The starting design was a 64-residue minibinder directed against an RNase H type-1 domain-containing protein from Brassica. The effects described here, like the structures behind them, are a model's predictions and have not been checked by experiment.

Target sequence: MEEEVESGNIEELSRSMREAPTTGDMKCNVGVKWSKQKKLLGASWVLRNCRGETLLHSRRAFVKVDSYLDAKFLSLMWAIESMRSRHVERVIFETDFANLVGAVLRQKDWSALRYQSSELRKAVSVFQVWNFRVVPSQANKCAQAIATSATRERWLQSYVAKGNPRWLEEIFEADKVGM

Starting binder sequence: DDDDDMDDEDKREMRVDRIIAKFLYALRRMKSKESKEALAEKLKKILGPDFAPLKGMVQDEINR

The predicted pose of the binder on its target:
Amino acid sequence: MEEEVESGNIEELSRSMREAPTTGDMKCNVGVKWSKQKKLLGASWVLRNCRGETLLHSRRAFVKVDSYLDAKFLSLMWAIESMRSRHVERVIFETDFANLVGAVLRQKDWSALRYQSSELRKAVSVFQVWNFRVVPSQANKCAQAIATSATRERWLQSYVAKGNPRWLEEIFEADKVGM
Amino acid sequence: DDDDDMDDEDKREMRVDRIIAKFLYALRRMKSKESKEALAEKLKKILGPDFAPLKGMVQDEINR
């Protein structure tokens, strides 16, 4: 797998922000469940193809996470690195928090998050096509359920599994229809 | 559920995230520029000063 010639090709960025998803674009939903008391983040991602079929999912707990902003940032960075290591070339990341998405897409408008947006932009520069979209929590329930399980059960082990978790079958089916 | 596990500042941030996400999603799905502008004005009133960094994103959705 070869990295793109330049980090964050401007023309590719402009194209990905203006175009509807094409056949072959993957979608990665990112879930976050942070416990302030335990300083524990449960993060998740759900990878789907353009037909809405769930291909892979993962969850991972992170310790010593001191703020909700750090939780959100870590979850996005982890999801991006996971897609990179799995050689995904065309991906749209979806999440239910707007500030980091805004910071990546319109950095000058979100100057307080410049560090976070710079790191996120570096991380996504390896993708041929990338975009970020904000969706409401109701449209991110699959990823949220997986993230919640990581925090609640304290599953500190990372894994990648095919399809959806069986115990969430009903939620995943409902989400597929509402695509 | 985990809202009880957070202090007031964190709860406010999460609540703001949820409000913004709902409005941006609604804007993306609307077709009338006039209706989008009305919804954007409502969001601006709800968020007050916190709306400032969203101005560009909201305008992008209005113009889409």

The binder's acidic N-terminal loop lay along target residues Lys33 to Gln37. Its first helix ran from the target's Trp34, past Tyr68, Lys72 and Ala98, to Val134 and Pro136, while its third helix rested on Gly102, Arg106 and Trp110. Each step below altered the template, meaning the best design up to that point. Substituted residues always belong to the binder, and the partners they touch belong to the target.

## Step 1: Ala21Arg/Leu24Pro

In the first helix, Ala21 grazed the target's Asp96 and Val134 to Pro136, and Leu24 packed against Val134. In the presence of Ala21Arg/Leu24Pro, predicted binding appeared greatly diminished, and the pair was discarded. The model could no longer place the binder reliably. Proline disrupts helices and arginine needs far more room than alanine, so either could have been responsible.

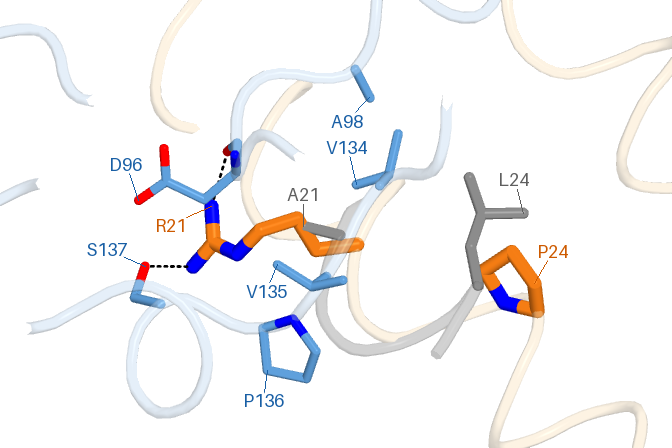
Ala21Arg/Leu24Pro near target Asp96, Ala98 and Val134 to Ser137, with old side chains in gray, new ones in orange and target residues in blue. The close-ups each come from a single predicted structure, whose polar contacts are dashed; the text follows the consensus of the predictions, so the two can differ.

## Step 2: Asp17Ala/Met57Trp

Asp17 formed a salt bridge with target Lys72, hydrogen-bonded to Tyr68 and touched Phe97; Met57, in the third helix, lay on Gly102 and Trp110. Essentially no effect on affinity was expected from Asp17Ala/Met57Trp, and the template stood. Ala17 only brushed Asp96 and Ala98, whereas Trp57 spread across Val101, Gly102, Leu105, Arg106, Trp110 and Val134. Added packing may have offset the lost polar bonds, or neither change may have mattered much.

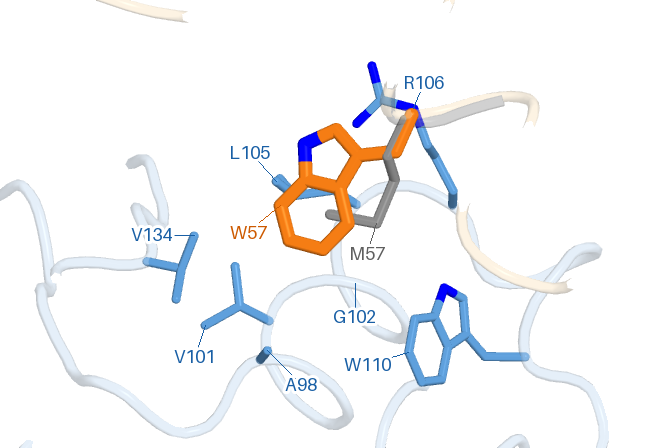
Met57Trp among target Val101, Gly102, Leu105, Arg106 and Trp110, with the old binder superimposed on the new pose.

## Step 3: Asp1Glu/Asp2Trp

At the N-terminus, Asp1 barely reached target Arg152, and Asp2 paired with Lys33. Asp1Glu/Asp2Trp likely made the binder neither tighter nor looser and was not kept. Glu1 found no stable partner, while Trp2 traded the salt bridge for packing on Lys33, Ser35, Thr151 and Arg152. A chain end is often mobile, which may explain the tolerance.

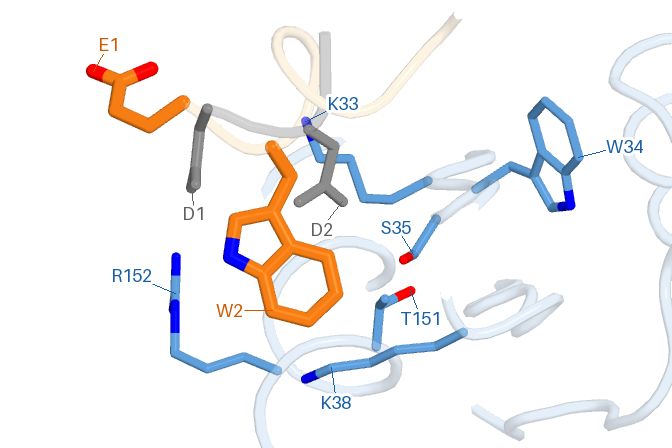
Asp1Glu/Asp2Trp beside target Lys33, Ser35, Thr151 and Arg152.

## Step 4: Ile20Val

Ile20, in the first helix, rested against target Ala98. With Ile20Val, modelled binding appeared enhanced, and this variant became the template. Val20 still touched Ala98. Elsewhere, binder Asp10 gained packing and a backbone hydrogen bond with target Tyr68, and binder Glu13 bonded to Asn99, although binder Asp5 let go of Ser35. Removing a methyl group may have let the helix settle more favorably against the target.

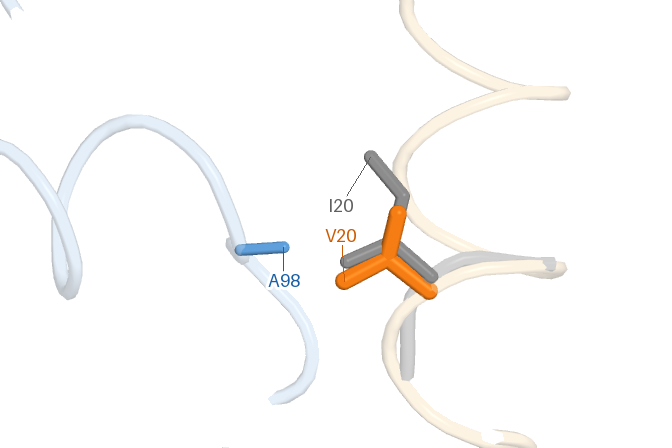
Ile20Val next to target Ala98.

## Step 5: Met57Phe

In the new template, Met57 packed on target Gly102. The predicted effect of Met57Phe on affinity was detrimental, so methionine stayed. Phe57 reached Val101, Leu105 and Val134 as well as Gly102. These contacts do not explain the loss, but they show that touching more hydrophobic surface need not improve a design.

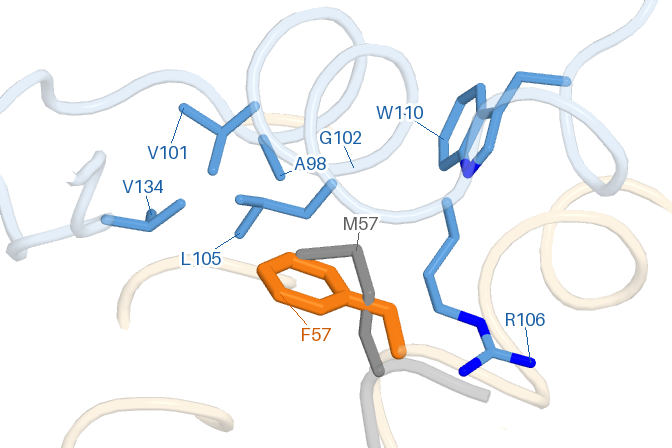
Met57Phe near target Val101, Gly102, Leu105 and Val134.

## Step 6: Asp60Ala

Asp60, in the third helix, formed a salt bridge with target Arg106. Asp60Ala likely left the binder about as tight as the template and was not adopted. Ala60 had no lasting contact, and binder Met57 now touched Arg106. The bridge probably contributed little, as is common when both charges can be solvated by water instead.

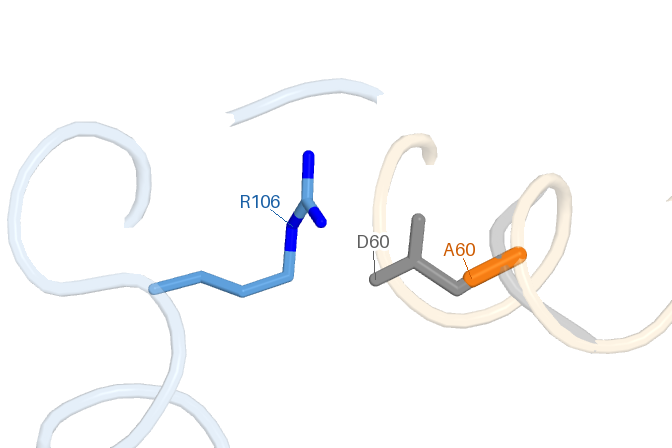
Asp60Ala opposite target Arg106.

## Step 7: Asp17Arg

Asp17 now paired with target Lys72, packed on Phe97 and Ala98, and hydrogen-bonded to the backbone of Ala98 and Asn99. In the presence of Asp17Arg, computed binding appeared sharply diminished, and the substitution was rejected. Arg17 instead engaged Tyr68 and formed a salt bridge with Asp96, while binder Met6 and Asp10 lost their hold on Trp34. Since alanine had been tolerated alongside Trp57, the lost aspartate bonds may not be the whole explanation. A long, positive side chain probably fitted poorly beside Lys72.

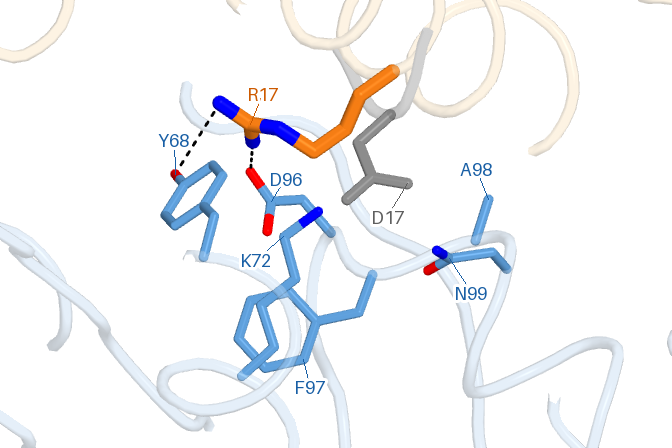
Asp17Arg among target Tyr68, Lys72 and Asp96 to Asn99.

## Step 8: Asp7Ser/Asp10Glu

Asp7, in the loop, and Asp10, in the first helix, both formed salt bridges with target Lys36. Asp10 also packed on Trp34 and Tyr68 and bonded to the Tyr68 backbone. No real effect on affinity was expected from Asp7Ser/Asp10Glu, and the template was unchanged. Ser7 only grazed Lys36; Glu10 kept that bridge and the Trp34 contact but left Tyr68. One acidic partner may have been enough for Lys36.

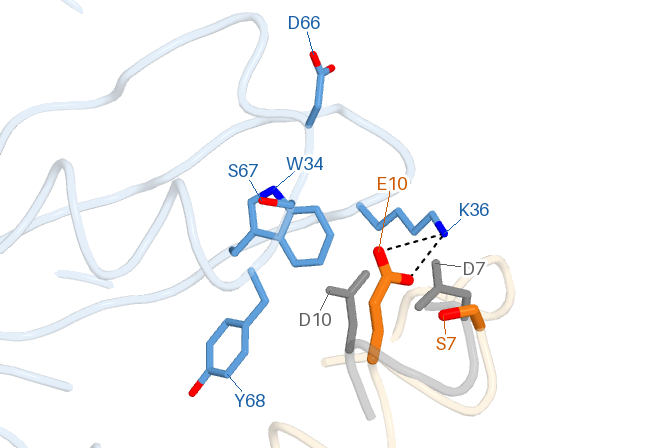
Asp7Ser/Asp10Glu near target Trp34, Lys36 and Tyr68.

## Step 9: Met6Ala/Asp17Phe

Met6, in the loop, lay against target Trp34 and Lys36, while Asp17 held Lys72 and the backbone of Ala98 and Asn99. Met6Ala/Asp17Phe likely made a much looser binder and was set aside. Ala6 lost contact, Phe17 merely packed on Ala98 and Asn99, and the binder shifted, with its Asp10 leaving Trp34 and Tyr68. As with arginine, bulk at position 17 may have disturbed the helix's seating, though losing Met6 could also have contributed.

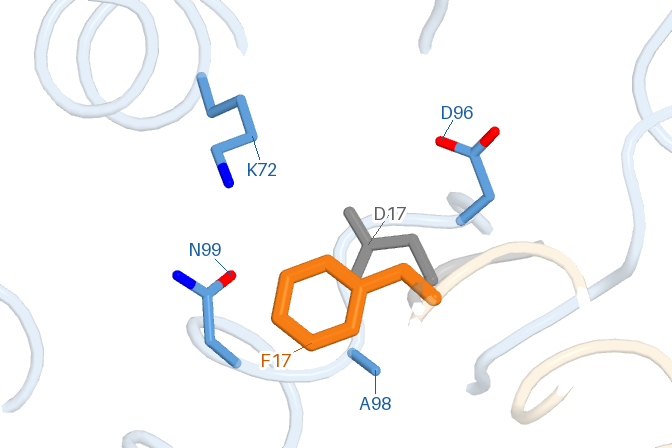
Asp17Phe near target Lys72, Asp96, Ala98 and Asn99, with the old binder superimposed on the new pose.

## Step 10: Asp10Glu

Asp10, which linked target Trp34, Lys36 and Tyr68, was next changed alone. With Asp10Glu, predicted binding appeared unaffected, and aspartate was retained. The pose shifted, and Glu10 again kept Trp34 and the Lys36 bridge while giving up Tyr68. Either acid seemed to serve, which also suggested that Asp7Ser had made little difference in step 8.

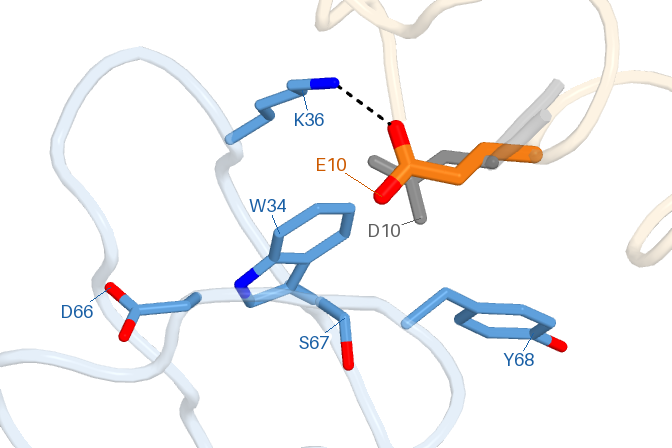
Asp10Glu near target Trp34, Lys36 and Tyr68.

## Step 11: Asp10Glu/Glu37Gln

Asp10 had those same partners, whereas binder Glu37, in the second helix, had no steady contact with the target. The expected effect of Asp10Glu/Glu37Gln on affinity was negligible, and neither was carried forward. Glu10 behaved as before, and Gln37 stayed clear of the target, probably too remote for its lost charge to matter.

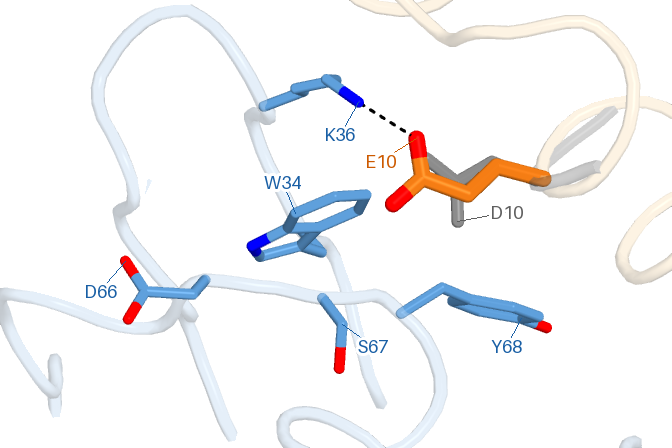
Asp10Glu beside target Trp34, Lys36 and Tyr68, with the old binder superimposed on the new pose.

## Step 12: Ala21Val/Arg28Val

Ala21 sat against target Asp96 and Pro136, and Arg28, farther along the first helix, hydrogen-bonded to the Val134 backbone. Ala21Val/Arg28Val likely loosened the binder and was rejected. Val21 added contacts with Phe97 and Val134, but Val28 touched nothing consistently. The pose moved, and binder Asp17 lost its bond to the Ala98 backbone. Crowding at position 21, the missing arginine bond or valine's low helix propensity could each account for this.

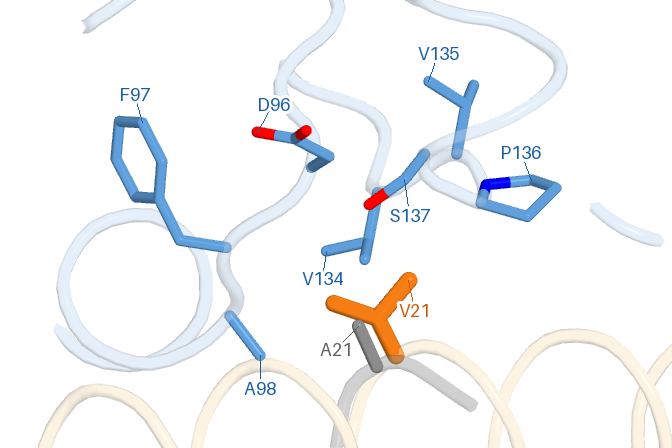
Ala21Val among target Asp96, Phe97, Val134 and Pro136.

## Step 13: Asp7Ser/Leu54Phe

Asp7 paired with target Lys36, and Leu54, in the third helix, packed on Trp110. In the presence of Asp7Ser/Leu54Phe, predicted binding appeared enhanced, and both substitutions entered the template. Ser7 made no steady contact, while Phe54 kept Trp110 and extended to Ala98 and Asn99. The ring plausibly filled space between these residues. Asp7Ser had seemed neutral earlier, which points toward Phe54, although Leu54Phe was never tested alone.

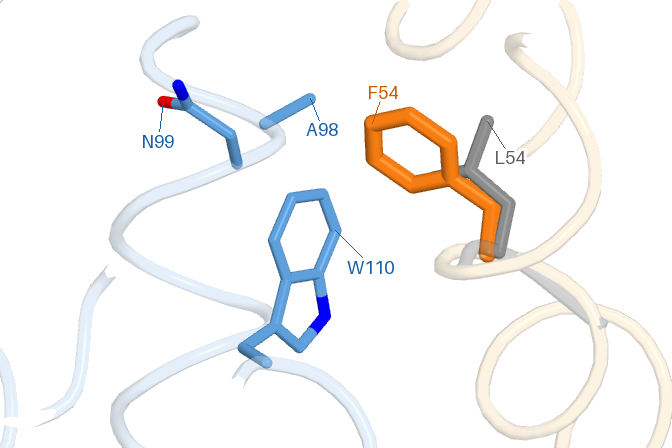
Leu54Phe beside target Ala98, Asn99 and Trp110.

## Step 14: Met57Phe

Met57 still lay on target Gly102, now a helical turn from binder Phe54. On this template, no appreciable effect on affinity was expected from Met57Phe, and methionine remained. Phe57 touched Val101, Gly102, Leu105 and Val134, just as in step 5. The contacts do not reveal why the earlier penalty disappeared, but the ring brought no predicted gain in either setting.

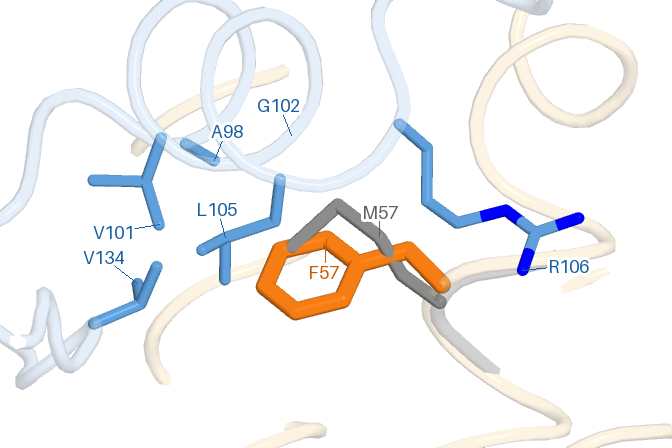
Met57Phe against target Val101, Gly102, Leu105 and Val134.

## Step 15: Met14Ile/Phe54Lys

Met14, in the first helix, packed on target Tyr68, and Phe54 spanned Ala98, Asn99 and Trp110. Met14Ile/Phe54Lys likely made the binder far looser and was discarded. Ile14 still touched Tyr68, but Lys54 kept only Trp110. Binder Asp10 also lost Tyr68, and binder Asp17 lost its bond to the Asn99 backbone. A charged side chain probably suited the ring's site poorly, though branched Ile14 may also have unsettled the first helix.

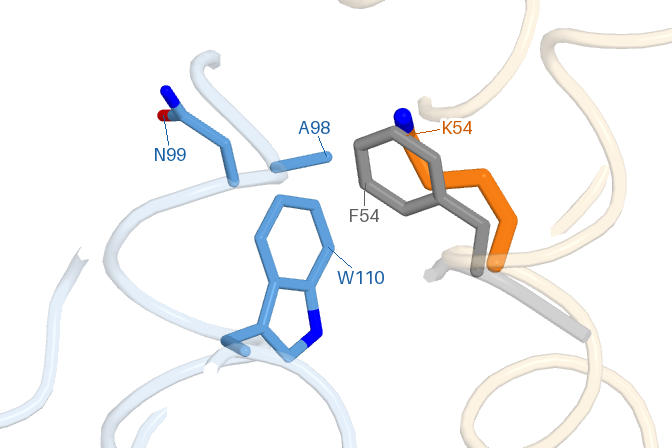
Phe54Lys near target Ala98, Asn99 and Trp110.

## Step 16: Tyr25Leu

Tyr25, in the first helix, covered target Val135, Pro136 and Ala139. With Tyr25Leu, modelled binding appeared essentially unaffected, and tyrosine was kept. Leu25 touched only Pro136, suggesting that nonpolar contact with the proline sufficed here.

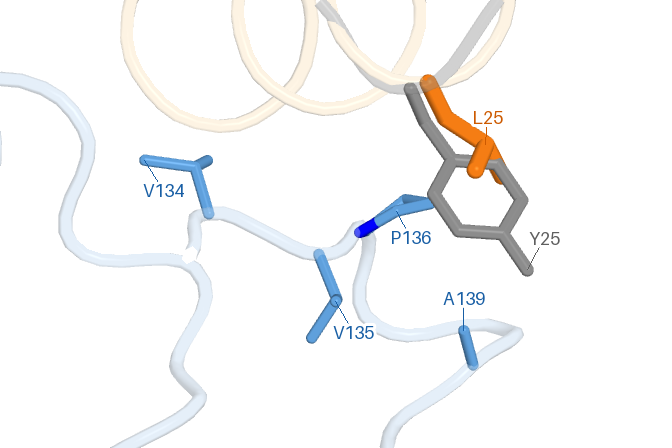
Tyr25Leu beside target Val134, Val135, Pro136 and Ala139.

## Step 17: Ile46Val/Glu61Val

Neither Ile46, in the second helix, nor Glu61, in the third, had a lasting contact with the target. No notable effect on affinity was expected from Ile46Val/Glu61Val, and the template stood. Both valines also stayed off the interface, which probably explains the indifference.

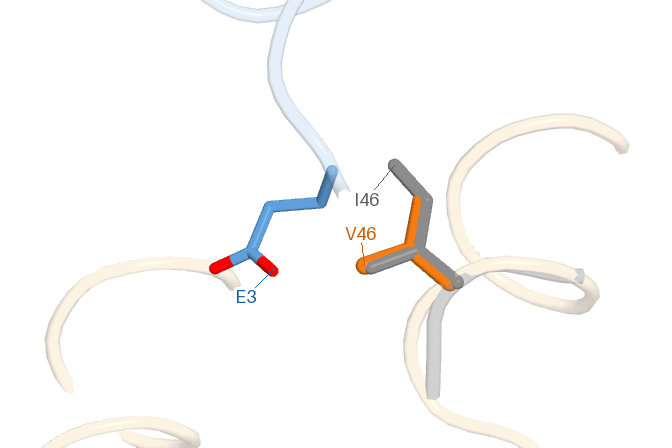
Ile46Val and target Glu3, with the old binder superimposed on the new pose.

## What the target favored

The best design was the template from step 13, carrying Asp7Ser/Ile20Val/Leu54Phe. It was predicted to bind far better than the starting design, and its interface was modelled with confidence.

Final binder sequence: DDDDDMSDEDKREMRVDRIVAKFLYALRRMKSKESKEALAEKLKKILGPDFAPFKGMVQDEINR

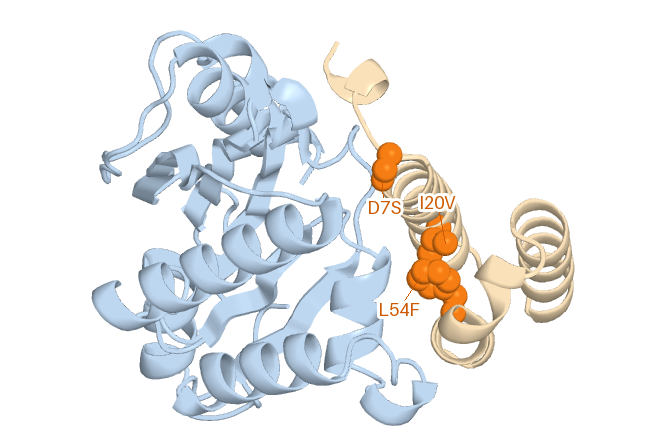
The final complex, with the target in pale blue, the binder in pale orange and side chains that differ from the start as orange spheres.

The predictions favored close packing around the target's Ala98 and Asn99 from both binder helices. On the first helix, this meant valine rather than isoleucine at position 20, and a compact residue at 17, where aspartate could bond to the target backbone and Lys72. On the third, the favored design had phenylalanine at 54, reaching from this site to Trp110. Around that center, binder Glu13 and Met14 lay on target Tyr68, and binder Ala21, Leu24 and Arg28 met the stretch from Val134 to Pro136, though their individual contributions were not isolated.

Other binder positions were more permissive: either acid served at 10, and tyrosine or leucine at 25. The salt bridges from positions 2, 7 and 60 appeared dispensable, and aromatic rings at 57 offered no evident advantage over methionine. The predictions argued most directly against arginine at 17. From paired substitutions, they also cautioned against phenylalanine at 17, larger residues at 21, proline at 24, loss of Arg28 and lysine at 54.